Tuning a nanobody against a Bacteroidota carboxypeptidase regulatory-like domain

A tyrosine on one of the target's strands stood out at this site, with side chains from both CDR1 and CDR2 of the starting nanobody gathered around it. The target was a carboxypeptidase regulatory-like domain-containing protein from Bacteroidota. All structures and binding changes here are a computer model's predictions, and none was measured.

Target sequence: MKILPIGLLLLLFSSCVKEGAGGKATIKGQVKHHDTSISNAVVYIKYGAEEQPGTSSADYDAQTVASTNGAHYEFKGLQKGDYYLYSVGYDSTISANVIGGVPVKIKKKAEMVETDVPVTEHLP

Starting nanobody: QVQLVESGGGLVRTGGSLRLSCAASGSIFDLPILKWYRQAPGLQREWIATILLGGGEKYASSVEGRFTGSRENEETVYLYLNNLEPEDTAVYYCEVFDGFAGRSYWGQGTQVTVSS

Here is the predicted structure of the unmutated complex.
């Protein structure tokens, strides 16, 4: 009479990591239009998405500004999972608005993912 | 729907200064790319400034050094017009590019008149 119920082990230690703040991962990189860094571009991030979530800034969870020097952006403190980055900027070398996005996956809790956000000229 | 309202125009003497504002309302809650244009009587609308949410600024050569953009918040941008000349007389417009919908919105304009 020493049978431990295996049914207690079937109550799996399921931990669902939800994308967003409260983690230790980082996404960083540059906003680029070909070889041109798009200084001061805004970078938006959507938690838990693999594609553009909609047609409004309100569809994103947070934003940051790419640096003046080199168009560097960074989102710190992220949980692992799926993210979509979208950027809106101005390429002063051609006097044109530029937009674009990229999906990013964070596979590990403390991972630092380096990803450029590719943007291209948007015409009306 | 986004509505843009320019204000701050008026009559000023040569050498004077004005502060224009562009305020957005409706469904857009930030102005990542805001541009200023002007249209003098009988001329085509001319670009004069681009003001980025991230703090970068670009100016047409005709106004560089005299005009300065400033972002008050996510919904309001200023344009400071200094050392005004009669050639600066125009209706001033702001334009916001909505990079999510891929379209631009325009205000109705504010009149600036510079007297000799």
């Amino acid at each position: 009479m020493k049978i431990l119920p295996i049914g207690l082990l079937l109550l799996l230690f399921s931990s669902c990591v939800k994308e967003g703040a409260g983690g230790k991962a980082t996404i960083k990189g540059q906003v680029k239009h070909h070889d041109t860094s798009i200084s001061n571009a805004v970078v938006y991030i959507k938690y838990g998405a693999e594609e553009q979530p909609g047609t409004s800034s309100a569809d994103y969870d947070a934003q940051t500004v790419a640096s003046t020097n080199g168009a560097h952006y960074e989102f710190k403190g992220l949980q692992k999972g799926d993210y979509y980055l979208y950027s809106v900027g101005y390429d002063s070398t051609i006097s044109a608005n530029v937009i674009g996005g990229v999906p990013v996956k964070i596979k590990k809790k403390a991972e630092m993912v380096e990803t450029d956000v590719p943007v291209t000229e948007h015409l009306p | 729907q986004v509505q843009l309202v320019e204000s701050g125009g008026g009559l000023v003497r040569t050498g004077g200064s004005l502060r224009l504002s562009c305020a957005a309302s409706g469904s857009i809650f930030d102005l990542p790319i805001l541009k200023w244009y002007r249209q003098a009587p009988g001329l085509q609308r001319e670009w004069i400034a681009t003001i980025l949410l991230g703090g970068g600024e670009k100016y047409a050569s005709s106004v560089e050094g005299r005009f300065t953009g400033s972002r008050e918040n996510e919904e309001t941008v200023y344009l400071y017009l200094n050392n005004l000349e009669p050639e600066d007389t125009a209706v001033y417009y702001c334009e916001v590019f909505d990079g999510f919908a891929g379209r631009s919105y325009w205000g109705q304009g504010t009149q600036v008149t510079v007297s000799s």

Numbering runs sequentially along each chain, not by an antibody scheme. That tyrosine was target Y90, and the binder's CDR3 lay further along the surface, between target H122 and a short helix. Each trial was made on, and compared with, the best design so far, called the reference.

Trial 1, F100->Q in CDR3, was predicted to be severely damaging. The binder's phenylalanine had nestled among target Y44, T55, S56, S57, Y60, Y86 and V88, whereas the glutamine variant could not be placed reliably. A flexible polar amide is probably a poor substitute for a flat hydrophobic ring in a pocket lined with tyrosines.

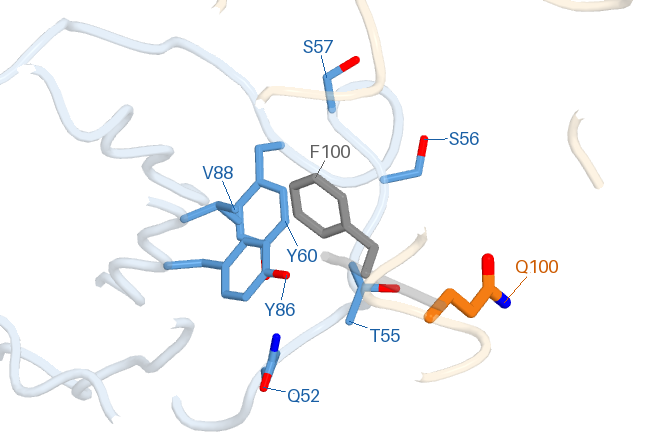
F100->Q near target T55, Y60, Y86 and V88, with the old side chain in gray, the new one in orange and target residues in blue. Throughout, dashed lines are the polar contacts of just the one model drawn; the text goes by what most predictions agree on, which may be fewer bonds.

In trial 2, the CDR3 mutation A101->T was predicted to be advantageous, and it entered the reference. Alanine and threonine both only grazed target T55, and binder F100 actually lost its contact with target V88. The contacts do not explain this gain.

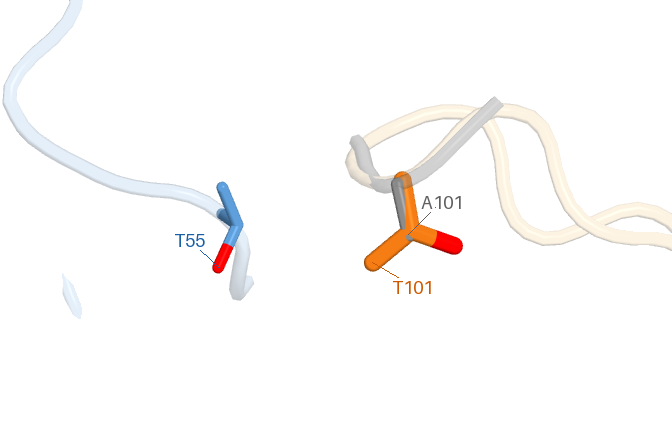
A101->T beside target T55.

Trial 3 made K58->H in CDR2, which also came out as advantageous in the prediction and was carried forward. The lysine had rested against target S92. Histidine kept that contact and added target Y90, so its compact ring may have suited the neighbouring tyrosine better than a long, charged chain did.

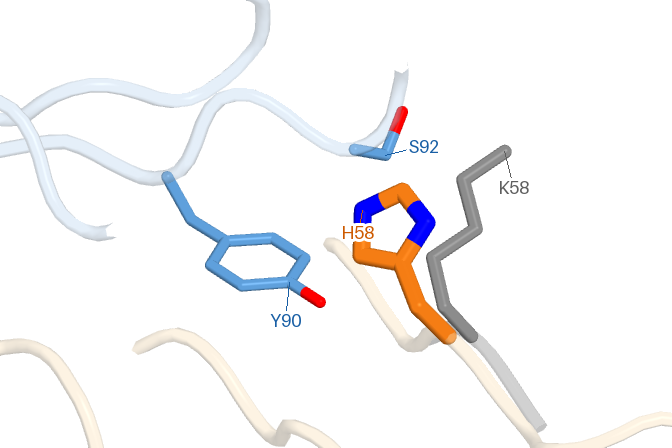
K58->H with target Y90 and S92.

T101->S, in trial 4, was predicted to be tolerated, with no real change, and the reference kept threonine. Serine brushed target T55 just as threonine had. The methyl group that distinguishes them appeared dispensable at this peripheral CDR3 position.

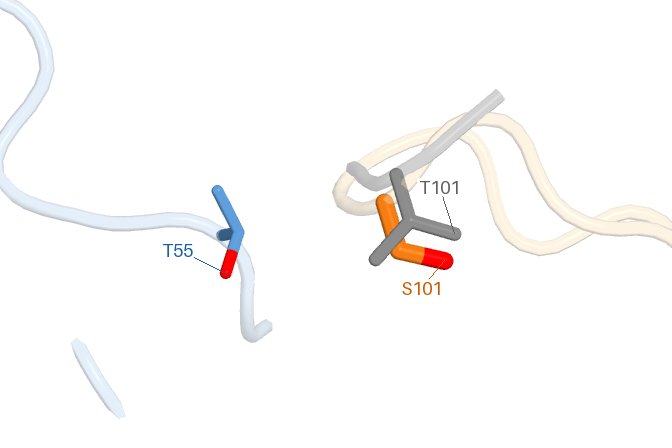
T101->S next to target T55.

Trial 5 paired P32->I in CDR1 with F100->I in CDR3, a combination predicted to be heavily damaging. Binder position 32 kept target V88 but exchanged V42 for Y44. Isoleucine at 100 still met target Y44, T55, S56 and S57, yet no longer reached Y60 or Y86. Losing those aromatic partners is a plausible cause, although removing the proline could also have loosened CDR1.

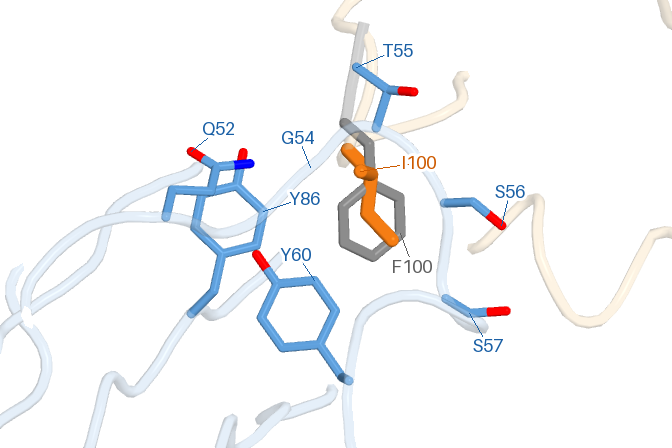
F100->I with target T55, S56, S57, Y60 and Y86.

For trial 6, F100->H, the prediction was strongly damaging. The phenylalanine's packing against target Y44, Y60, Y86 and the T55 to S57 stretch gave way to a complex with no dependable arrangement. Histidine is aromatic but smaller and more polar, which suggests that this pocket needed a ring's hydrophobic bulk as well as its flatness.

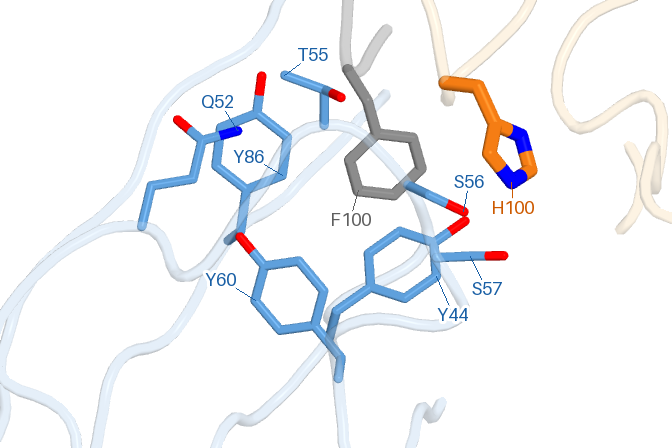
F100->H, with the variant laid onto the earlier design's pose, among target Y44, T55, Y60 and Y86.

The CDR3 mutation F97->Y of trial 7 was predicted to be tolerated, about level with the reference, and was not kept. Phenylalanine had lain against target N97, I99 and H122, while tyrosine retained only N97. The added hydroxyl may have shifted the ring, but the contacts do not show why this cost so little.

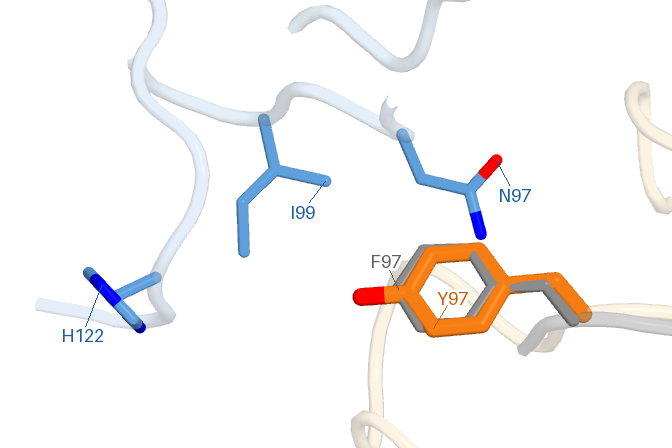
F97->Y with target N97, I99 and H122.

Trial 8 tested G102->R, also in CDR3, and it too was predicted to be tolerated without a gain, so glycine stayed. In the reference, that glycine had only skimmed target H122. Arginine leaned on target I99 instead, presumably through the hydrocarbon part of its chain, so there seemed to be room here for a long, flexible residue.

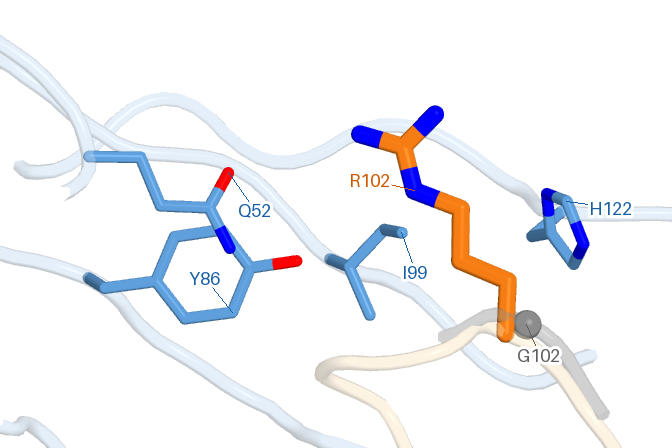
G102->R near target Y86, I99 and H122.

I33->F in CDR1 made up trial 9 and was predicted to be very damaging. The isoleucine had fitted against target V88, G89 and N97, and with phenylalanine the model found no convincing way to dock the binder. Because glycine has no side chain, a binder can approach a strand closely at such a spot, and a larger, rigid ring probably did not fit the gap.

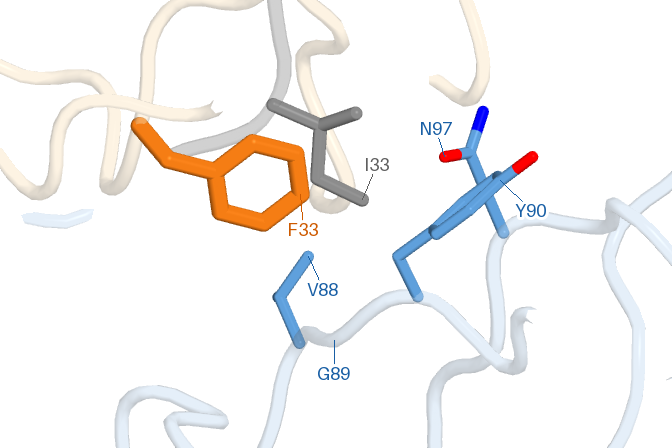
I33->F facing target V88, G89, Y90 and N97.

Trial 10 combined F97->Y and G99->T in CDR3, and together they were predicted to be severely damaging. Binder F97 had contacted target N97, I99 and H122, and the backbone of binder G99 had hydrogen-bonded to target Y86. The variant's placement was uncertain. Since F97->Y alone had been tolerated, suspicion falls on G99->T, whose branched side chain could have crowded the target or disfavored the backbone shape needed for that bond.

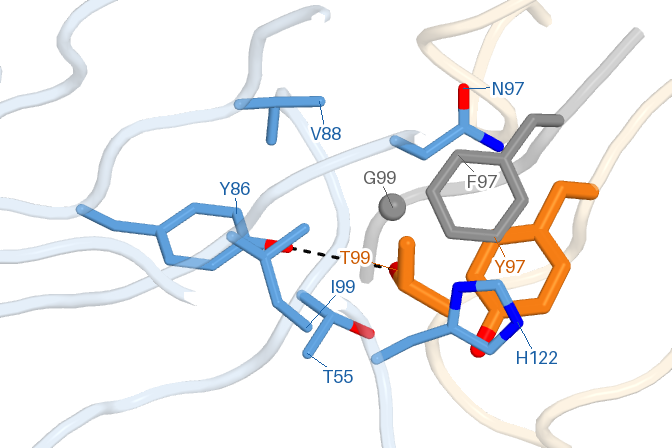
F97->Y and G99->T with target Y86, V88, N97, I99 and H122.

In trial 11, F100->R came with G102->F, and the prediction was again highly damaging. No trustworthy complex emerged to compare with binder F100 in its pocket and G102 lightly touching target H122. Burying a charge among tyrosines would be costly, in line with the earlier losses at 100, but the new ring at 102 may have contributed too.

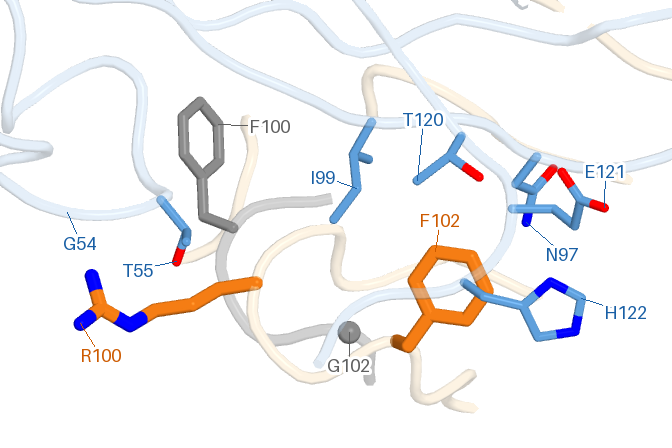
F100->R and G102->F near target T55, N97, I99 and H122.

Trial 12, L53->F in CDR2, was predicted to be tolerated, making little difference, and the reference was unchanged. Leucine had sat against target V42, whereas phenylalanine made only glancing contact with V42 and Q63. The larger side chain apparently found space but no snugger fit.

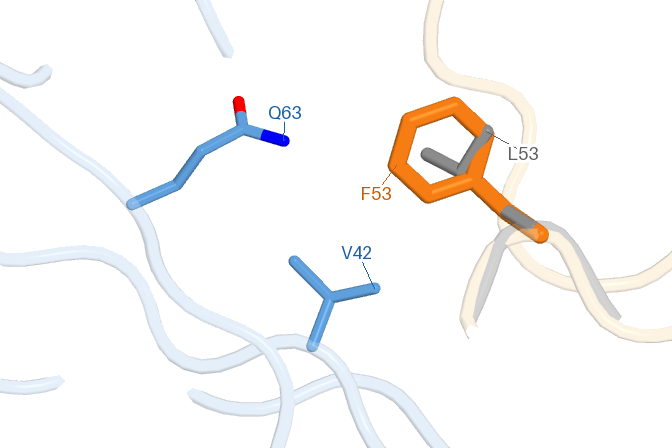
L53->F beside target V42 and Q63.

With T50->Q in CDR2, trial 13 was predicted to be badly damaging. Glutamine still touched target Y90, as threonine had, but other contacts disappeared: binder P32 with target V42, binder K35 with target Y90, and binder H58 with target S92. The longer side chain may have acted as a wedge, keeping its own contact while easing its neighbours away.

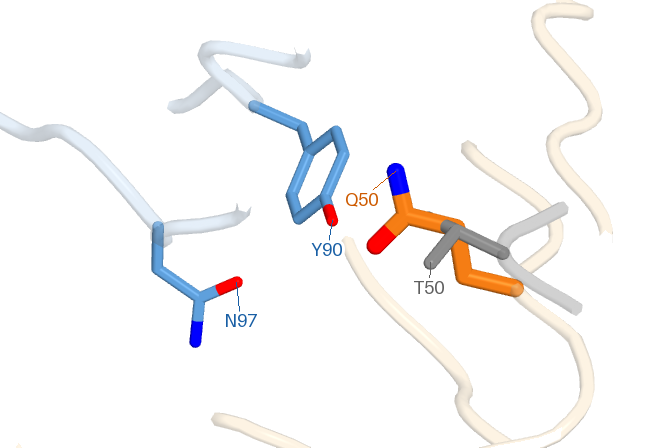
T50->Q with target Y90 and N97.

Trial 14 introduced I28->N in CDR1 and G56->L in CDR2. The pair was predicted to be advantageous, and both joined the reference. Binder position 28 went from no stable contact to a light touch on target S57 and A58. At 56, glycine had just reached target N40, while leucine settled against S39, N40 and T68. Binder L52 also gained packing against target N40, the backbone of binder L53 hydrogen-bonded to it, and binder D30 recovered a hydrogen bond to target Y44 seen in the starting design. This trial alone could not divide the credit between the mutations.

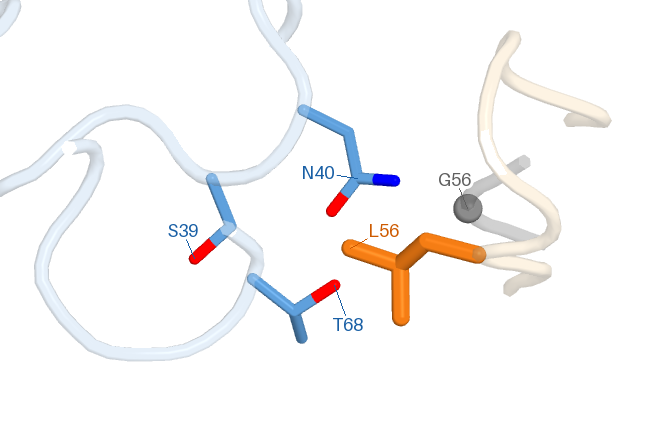
G56->L with target S39, N40 and T68.

L53->P together with F100->D, in trial 15, was predicted to be gravely damaging. Binder L53 had provided packing on target V42 and the backbone bond to N40, and F100 had filled its pocket, but this variant had no credible docked position. Proline lacks an amide hydrogen and constrains the backbone, while aspartate puts a small, charged group where a hydrophobic ring had been. Either could have been enough.

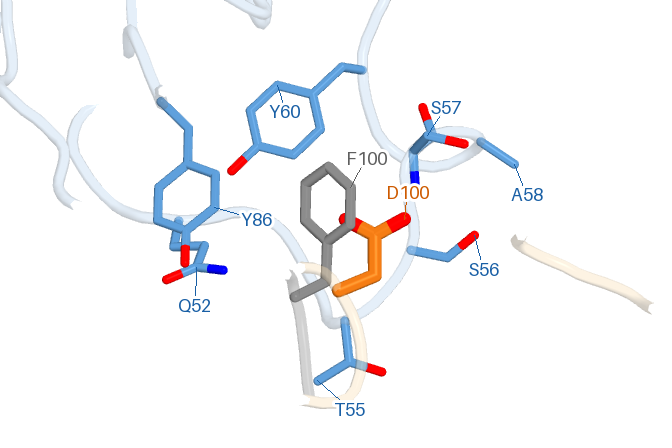
F100->D, with the variant laid onto the earlier design's pose, near target T55, S57, Y60 and Y86.

Trial 16 was the reversion L56->G, with binder N28 left in place. It was predicted to be damaging, so leucine remained. Its packing against target S39, N40 and T68 shrank to a faint contact with N40, and binder L52 and L53 lost their interactions with that asparagine. This isolated a contribution from the leucine, which seemingly both covered extra surface and steadied CDR2. Whether N28 helped remained open.

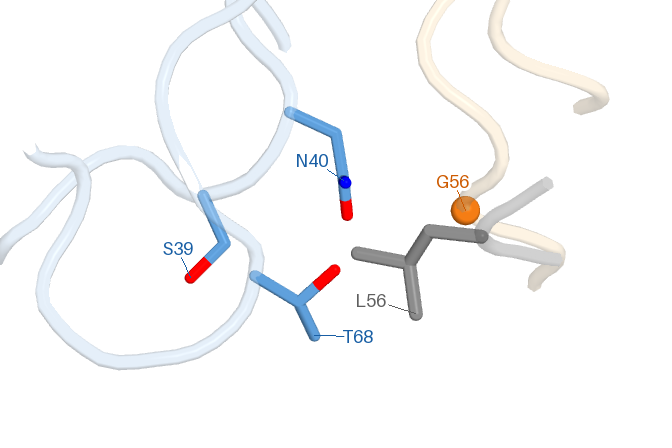
L56->G beside target S39, N40 and T68.

Trial 17 joined F97->L with G102->A in CDR3, and the prediction was sharply damaging. In the reference, binder F97 lay against target V88, N97, I99 and H122, and the backbone of binder G102 hydrogen-bonded to H122. The variant could not be positioned with confidence. Tyrosine at 97 and arginine at 102 had each been tolerated on an earlier reference, so loss of the aromatic ring is the likelier cause, though neither mutation was tested alone.

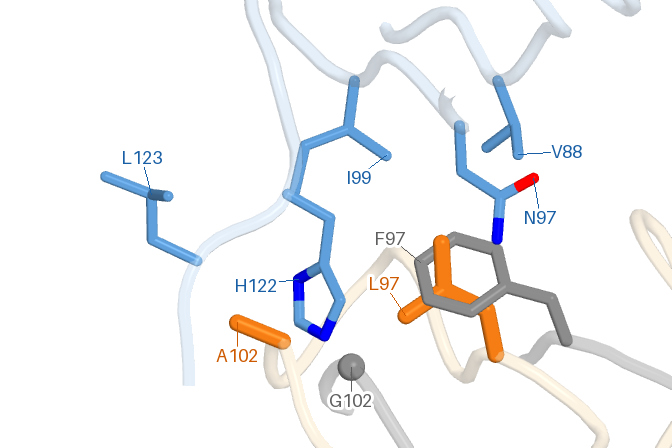
F97->L and G102->A with target V88, N97, I99 and H122.

The best design overall was the one from trial 14, carrying I28->N, G56->L, K58->H and A101->T. It was predicted to bind far better than the starting nanobody, with a confidently modelled interface.

Final nanobody: QVQLVESGGGLVRTGGSLRLSCAASGSNFDLPILKWYRQAPGLQREWIATILLGGLEHYASSVEGRFTGSRENEETVYLYLNNLEPEDTAVYYCEVFDGFTGRSYWGQGTQVTVSS

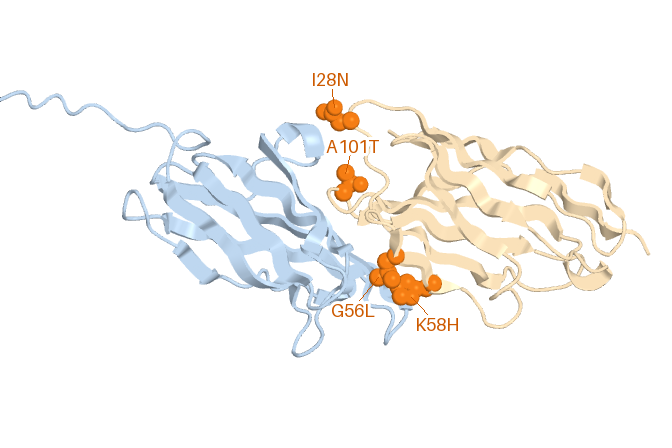
The whole final complex, with the target in pale blue, the binder in pale orange and side chains that differ from the start as orange spheres.

Taken together, the predictions favored a hydrophobic aromatic ring at binder position 100, in the pocket formed by target Y44, Y60 and Y86, with phenylalanine the only residue that worked. They also favored an aromatic residue at binder 97 and glycine at 99, whose backbone bonded to target Y86. Along the target's V88 to Y90 strand, close fit seemed to matter more than size: binder I33 and T50 were preferred to larger replacements, while H58 added contact with the tyrosine. Binder D30 and K35 supplied hydrogen bonds to target Y44 and N97, though neither was varied. Leucine at binder 56 extended the interface around target N40, and threonine or serine suited 101.

Binder positions 53 and 102 had some room for substitution, but showed no gain from it. What the predictions disfavored was a polar or charged residue at 100, extra bulk at 33 or 50, a return to glycine at 56 and, less certainly, a branched side chain at 99 or a non-aromatic one at 97.